Q: What surface of the target does this nanobody cover? The target is a putative pre-16S rRNA nuclease from a candidate-phylum bacterium.

Target sequence: MSSSNILALDVGEVRVGVARANNIARIAEPLSTLEVSETIYDDIKSLVEQHDCAVVVVGLPRNMRGEETAQSVRIRAFVGELKQALAVPIVFQDESLTSVKAEQSLQQRKTGYNKGDVDALAAVYILEDYLATSESK

Starting nanobody: EVQLVESGGGLVQAGESLRLSCAASGSLDGVVYFGWYRQPPGKQREGVAAITDDGDENYAESVKGRFAISKANAKNTVYLQMNSLRPEDTAVYYCKVYILVNQYWGQGTQVTVSS

Modelled complex:
Amino acid sequence: MSSSNILALDVGEVRVGVARANNIARIAEPLSTLEVSETIYDDIKSLVEQHDCAVVVVGLPRNMRGEETAQSVRIRAFVGELKQALAVPIVFQDESLTSVKAEQSLQQRKTGYNKGDVDALAAVYILEDYLATSESK
Amino acid sequence: EVQLVESGGGLVQAGESLRLSCAASGSLDGVVYFGWYRQPPGKQREGVAAITDDGDENYAESVKGRFAISKANAKNTVYLQMNSLRPEDTAVYYCKVYILVNQYWGQGTQVTVSS
Repeated sequence: MSSSNILALDVGEVRVGVARANNIARIAEPLSTLEVSETIYDDIKSLVEQHDCAVVVVGLPRNMRGEETAQSVRIRAFVGELKQALAVPIVFQDESLTSVKAEQSLQQRKTGYNKGDVDALAAVYILEDYLATSESK
Repeated sequence: EVQLVESGGGLVQAGESLRLSCAASGSLDGVVYFGWYRQPPGKQREGVAAITDDGDENYAESVKGRFAISKANAKNTVYLQMNSLRPEDTAVYYCKVYILVNQYWGQGTQVTVSS
């Protein structure tokens, strides 16, 4: 077994929240928030290469009944394009409640947070859930 | 413990084909994907192809249309079919498996393509 880095994405229409973890340390930390533009796929590719990531985890929201939403359809299309730029596989992490919890947590803690903070925290929660479900208990 | 054994490497002429095999053994529950990587002489290891547990395939741009990854689930074996080989494909080829959040590597097999 060797060390690997894991990149997680919270894909929004305007911004992409990015978090990173190492499989040994298992601590998810915010890495950046990217603006969605014509270069977004190359920007993500650069982060994957810079951090030597072995896999990319993308949050996939569903409603309370587990059904596809308009947002999840858009995320799948985004991943379809991103896949063409990456040499490593992309996996989905169910985030049906994670994004709501991230937003509620920030709203309760303080005023003055920005939307980048929400995106970055959501990406961390996505990665934490991925790490937890892959853990041997 | 996970073990990977590559085979099928060798010396071939440009334009010929070669098929690599990678047999996986040990604790294989939770496989996310298998991959092939290569290290050309004097260069860093680079990704070549990957196949997820549900069959989704990824390829490096330099090998698209020439290489094909596949797996035999019942045998825990992954293959790399390499067609239209070029001298630039000369490298040590490594098999990799990604299980849960961990990666495991084989020892590599040499592929040499002569003009």

A: With each chain numbered sequentially, CDR1 and CDR2 cover the target's A54, K83 and P89. CDR3 lies across its N-terminus, N23, V55 and the helix bearing Y130 and S134. Structures and binding effects here are all model predictions, untested by any assay. Each mutant is compared with the reference, the best design so far.

Q: Does V101Q leave the binder's affinity intact?

A: No, predicted affinity drops. In CDR3, V101 packs against the target's I6, N23, Y130 and L131, and its backbone hydrogen-bonds to S4 and N23. The mutant has no reliable pose, so lost hydrophobic packing is only a possible cause. Valine stays.

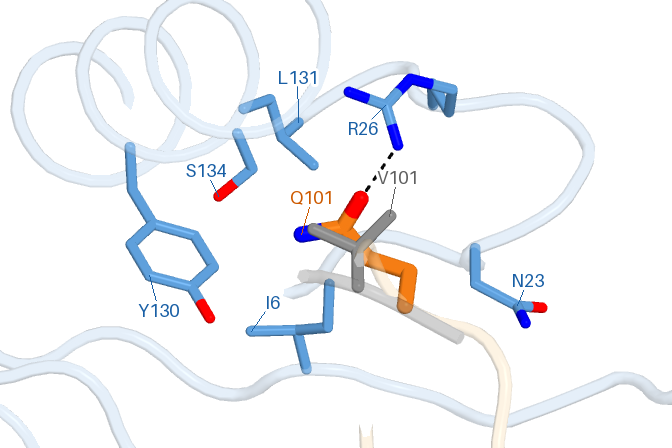
V101Q near the target's I6, N23, Y130 and L131, with the old side chain gray, the new one orange and target residues blue. Each close-up shows one of several predicted models, with close polar atoms joined by dashes; the text goes by what most predictions agree on, which may be fewer bonds.

Q: Choose one label for N58Y: beneficial, detrimental, or neutral.

A: Beneficial, by a large predicted margin. In CDR2, N58 touches only the target's K83. Tyrosine keeps that contact, extends along A87, V88, P89 and I90, and hydrogen-bonds to the I90 backbone. The binder's framework K64 also gains a hydrogen bond to the target's Q84 backbone. A flat ring with a polar tip seems to suit this largely nonpolar stretch. This mutant becomes the reference.

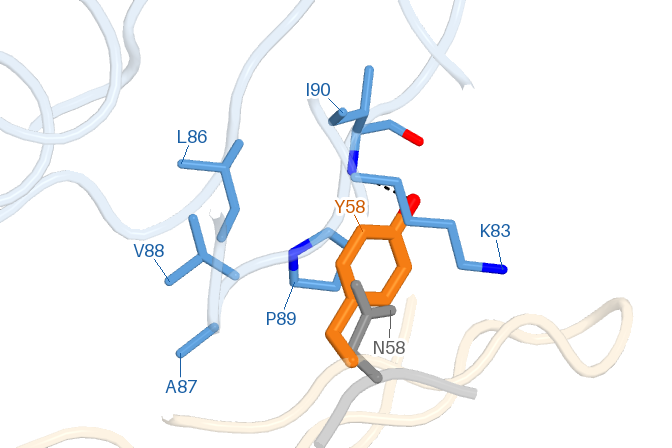
N58Y beside the target's K83 and L86 through I90.

Q: If we introduce D56Y, should we expect the binder to improve?

A: No, expect a steep decline. D56 in CDR2 forms a salt bridge with the target's K83, which uncharged tyrosine cannot replace. That loss is a likely cause, though the mutant's placement is uncertain.

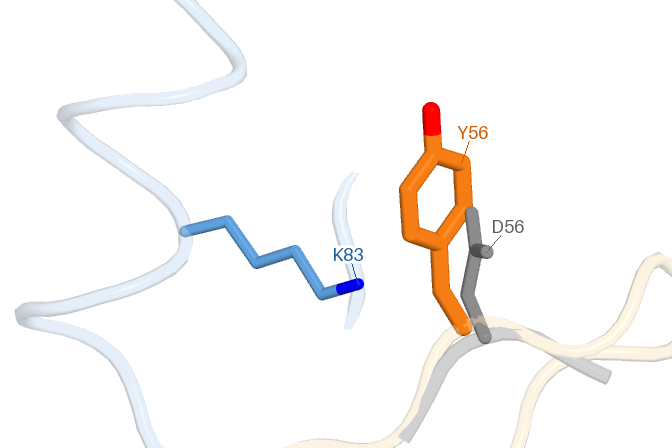
D56Y overlaid on the reference pose, beside the target's K83.

Q: Y58I: good idea or bad idea for binding?

A: Bad idea; predicted binding drops sharply, with no dependable pose. Isoleucine is hydrophobic, but it probably cannot span the target from K83 to I90 as tyrosine does, and it has no hydroxyl to offer the I90 backbone.

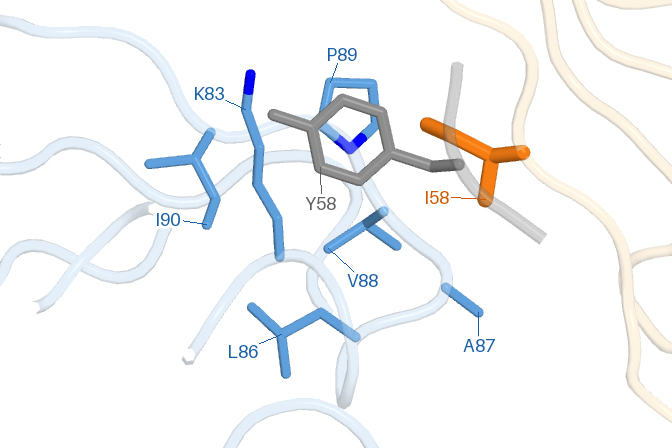
Y58I with the target's K83 and L86 through I90.

Q: Is this binder improved by Q103F?

A: It appears not; modelled binding worsens greatly. In the reference, Q103 of CDR3 rests against the target's S4. A rigid, nonpolar ring may fit poorly beside this serine-rich terminus, but the mutant's pose is too uncertain to tell.

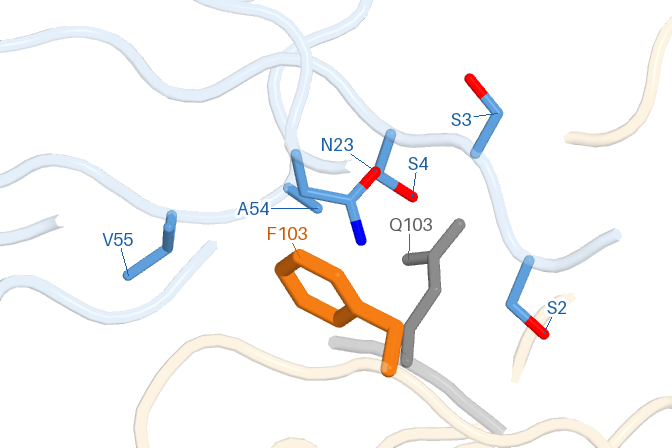
Q103F near the target's S2, S3, S4 and N23.

Q: What happens to binding if we go with Y58R?

A: It is predicted to get much weaker, and no convincing pose emerges. Arginine has length and hydrogen-bond donors, but it gives up the ring lying along the target's A87 to I90 and would bring positive charge near K83.

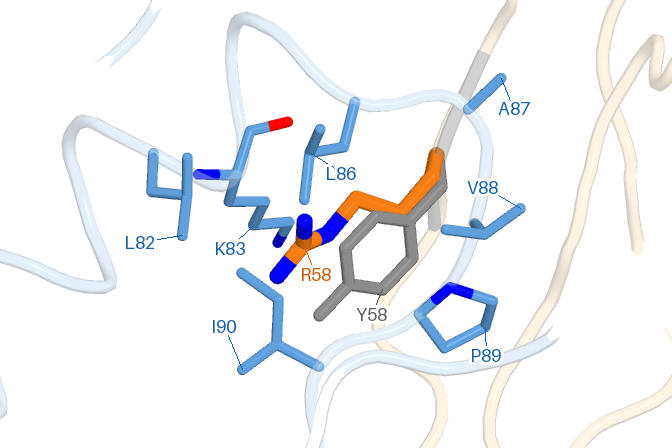
Y58R overlaid on the reference pose, near the target's K83, P89 and I90.

Q: Does Y58V leave affinity intact?

A: No, computed affinity falls steeply, again without a trustworthy pose. Valine is even smaller than isoleucine, and presumably forfeits both tyrosine's broad packing and its bond to the target's I90.

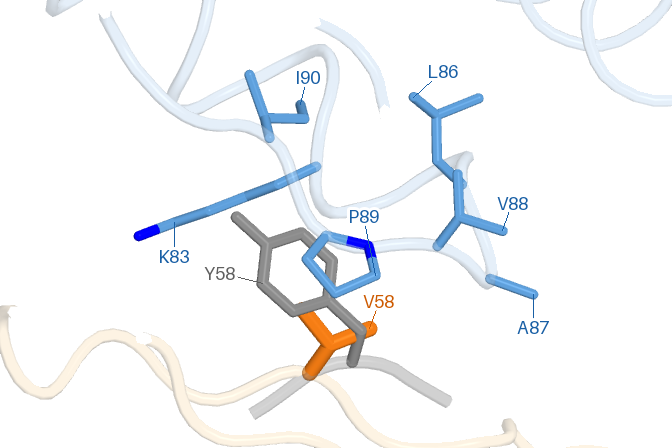
V in place of Y at binder position 58 (Y58V), beside the target's K83 and L86 through I90.

Q: Choose a label for V101Q, now alongside Y58: beneficial, detrimental, or neutral.

A: Beneficial, the model predicts. In this reference, V101 packs against just I6 and Y130 of the target. Glutamine gives up I6, packs against Y130, L131 and S134, and hydrogen-bonds to R26, S134 and the Y130 backbone, while its own backbone bonds to N23. Its amide thus finds polar partners that valine cannot use.

The same substitution was unfavorable earlier, and the backgrounds differ only by N58Y. Perhaps Y58 steadies the complex enough for glutamine to settle in. The reference now carries both.

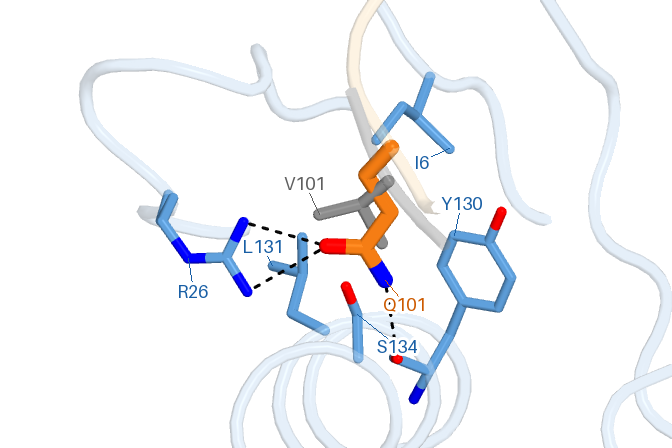
V101Q among the target's I6, R26, Y130, L131 and S134.

Q: If we introduce Y58W, should we expect an improvement?

A: No, expect a large decline, with no well-defined pose. Aromatic character alone seems insufficient: tryptophan is wider and lacks the hydroxyl that can reach the target's I90 backbone. The failure of every replacement tried for Y58 suggests that both shape and hydrogen bonding matter.

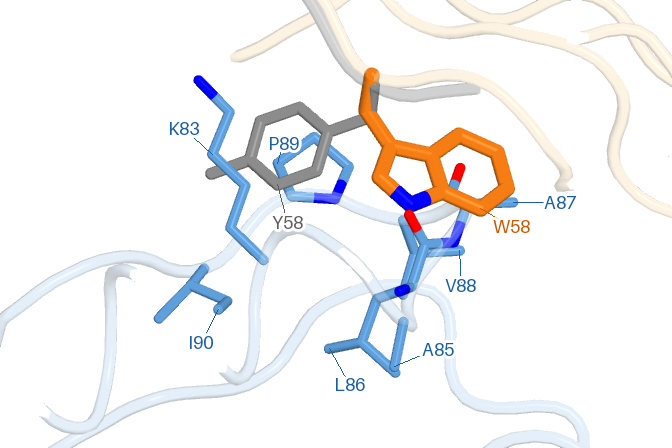
Y58W overlaid on the reference pose, near the target's K83 and A85 through I90.

Q: L100Y: good idea or bad idea?

A: Bad idea; modelled binding falls a long way. L100 in CDR3 only grazes the target's Y130. Tyrosine packs against S134 and K137, but the distant salt bridge between the binder's D56 and the target's K83 disappears. The bulky ring may shift the whole binder, gaining local contact at a greater cost elsewhere.

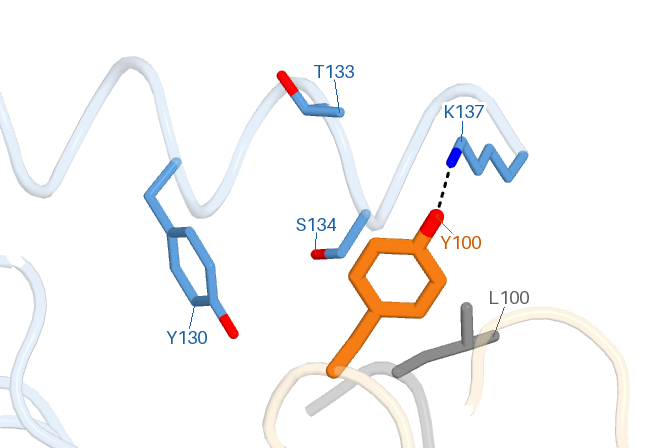
L100Y beside the target's Y130, T133, S134 and K137.

Q: Is the binder improved by L100N?

A: It appears so, in the prediction. Leucine's faint contact with the target's Y130 gives way to an equally faint one with S134, so the contacts do not explain the gain. A small polar residue may simply suit this lightly engaged spot. N100 joins Y58 and Q101 in the reference.

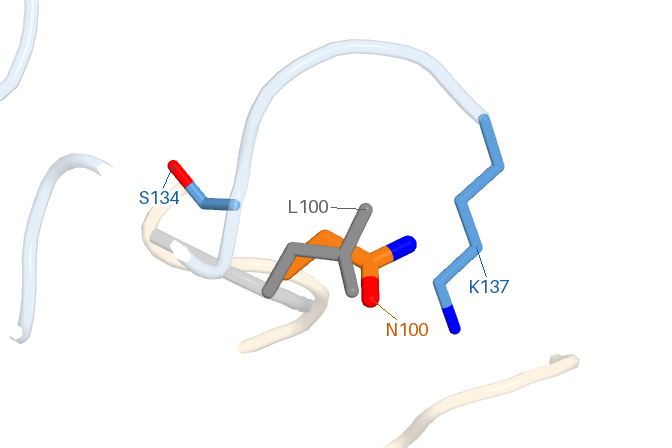
L100N near the target's S134 and K137.

Q: What happens to binding with Y98R?

A: It is expected to weaken severely. Y98 in CDR3 packs against the target's A54 and V55, a small nonpolar patch likely to be a poor home for a charged side chain. The mutant cannot be placed with confidence.

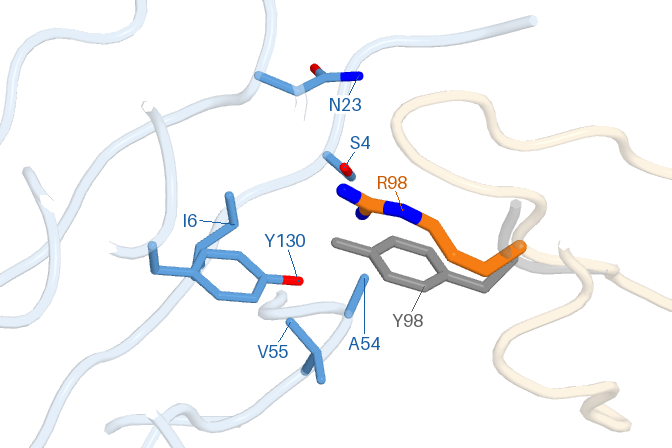
Y98R overlaid on the reference pose, near the target's A54, V55 and Y130.

Q: Does Y104D leave affinity intact?

A: Yes, predicted affinity is about the same. Y104 in CDR3 packs against the target's M1, whereas aspartate just brushes it. Chain ends are often mobile, which may be why this packing counts for little. With no clear gain, the reference keeps Y104.

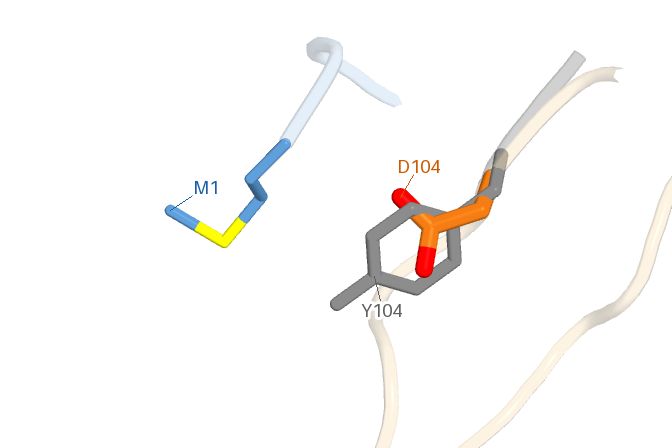
Y104D next to the target's M1.

Q: One label for N102L: beneficial, detrimental, or neutral?

A: Detrimental, as modelled. N102 in CDR3 packs against the target's M1 and hydrogen-bonds to N23. Leucine is similar in size but has no amide, and is left with only a glancing contact to N23. The lost hydrogen bond is the likely cost.

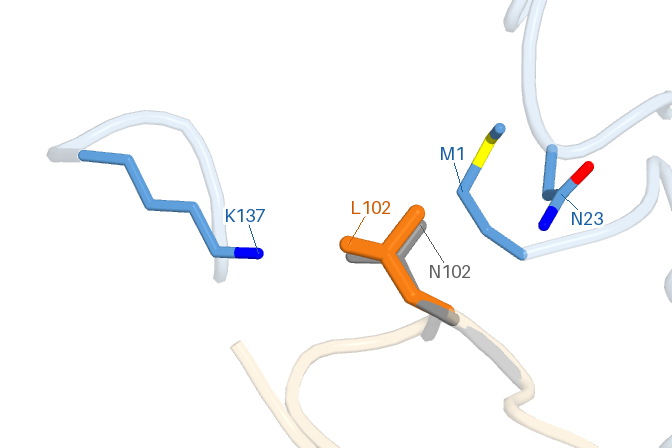
N102L with the target's M1, N23 and K137.

Q: If we introduce Y98S, should we expect the binder to improve?

A: No, expect a major decline, with the pose unresolved. Serine keeps a hydroxyl but is probably too short to cover the target's A54 and V55. Since arginine fares badly too, the ring's packing seems to be what matters.

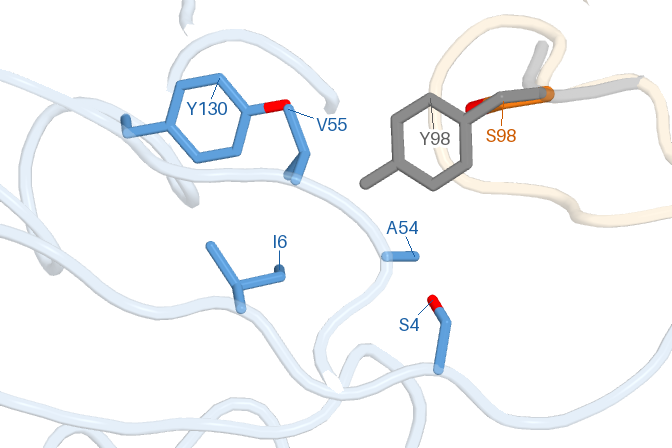
Y98S overlaid on the reference pose, near the target's A54, V55 and Y130.

Q: Which design comes out best overall?

A: The one carrying N58Y, L100N and V101Q. It is predicted to bind far better than the starting nanobody, with a confidently modelled interface.

Final sequence: EVQLVESGGGLVQAGESLRLSCAASGSLDGVVYFGWYRQPPGKQREGVAAITDDGDEYYAESVKGRFAISKANAKNTVYLQMNSLRPEDTAVYYCKVYINQNQYWGQGTQVTVSS

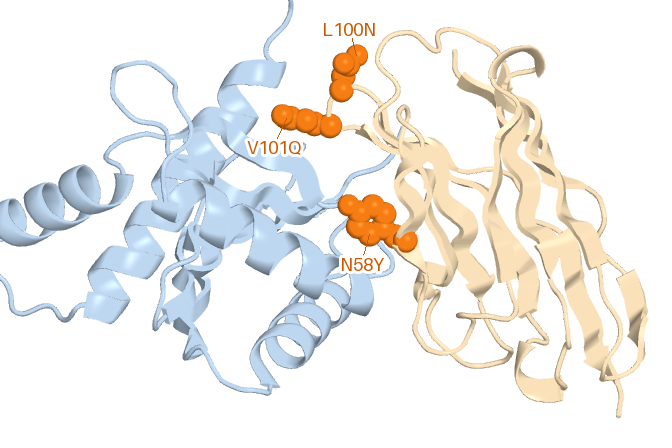
The final complex, with the target pale blue, the binder pale orange and the side chains changed from the start as orange spheres.

Q: What does this target want from a binder?

A: The predictions favor tyrosine at binder position 58, lying along the target's K83 to I90 and bonding to the I90 backbone. They also favor aspartate at 56, paired with K83, and tyrosine at 98, covering A54 and V55. The binder's Y33, A50 and T52 pack around the target's P89, though no mutant tests them.

In the rest of CDR3, they favor polar amides. Glutamine at 101 bonds to the target's R26, Y130 and S134, but helps only with Y58 present. Asparagine at 102 bonds to N23, glutamine at 103 lies along the N-terminus, and asparagine is preferred at the lightly engaged position 100. Position 104 tolerates aspartate.

They argue against replacing Y58 or Y98, removing the charge at 56, putting leucine at 102, or adding aromatic bulk at 100 or 103.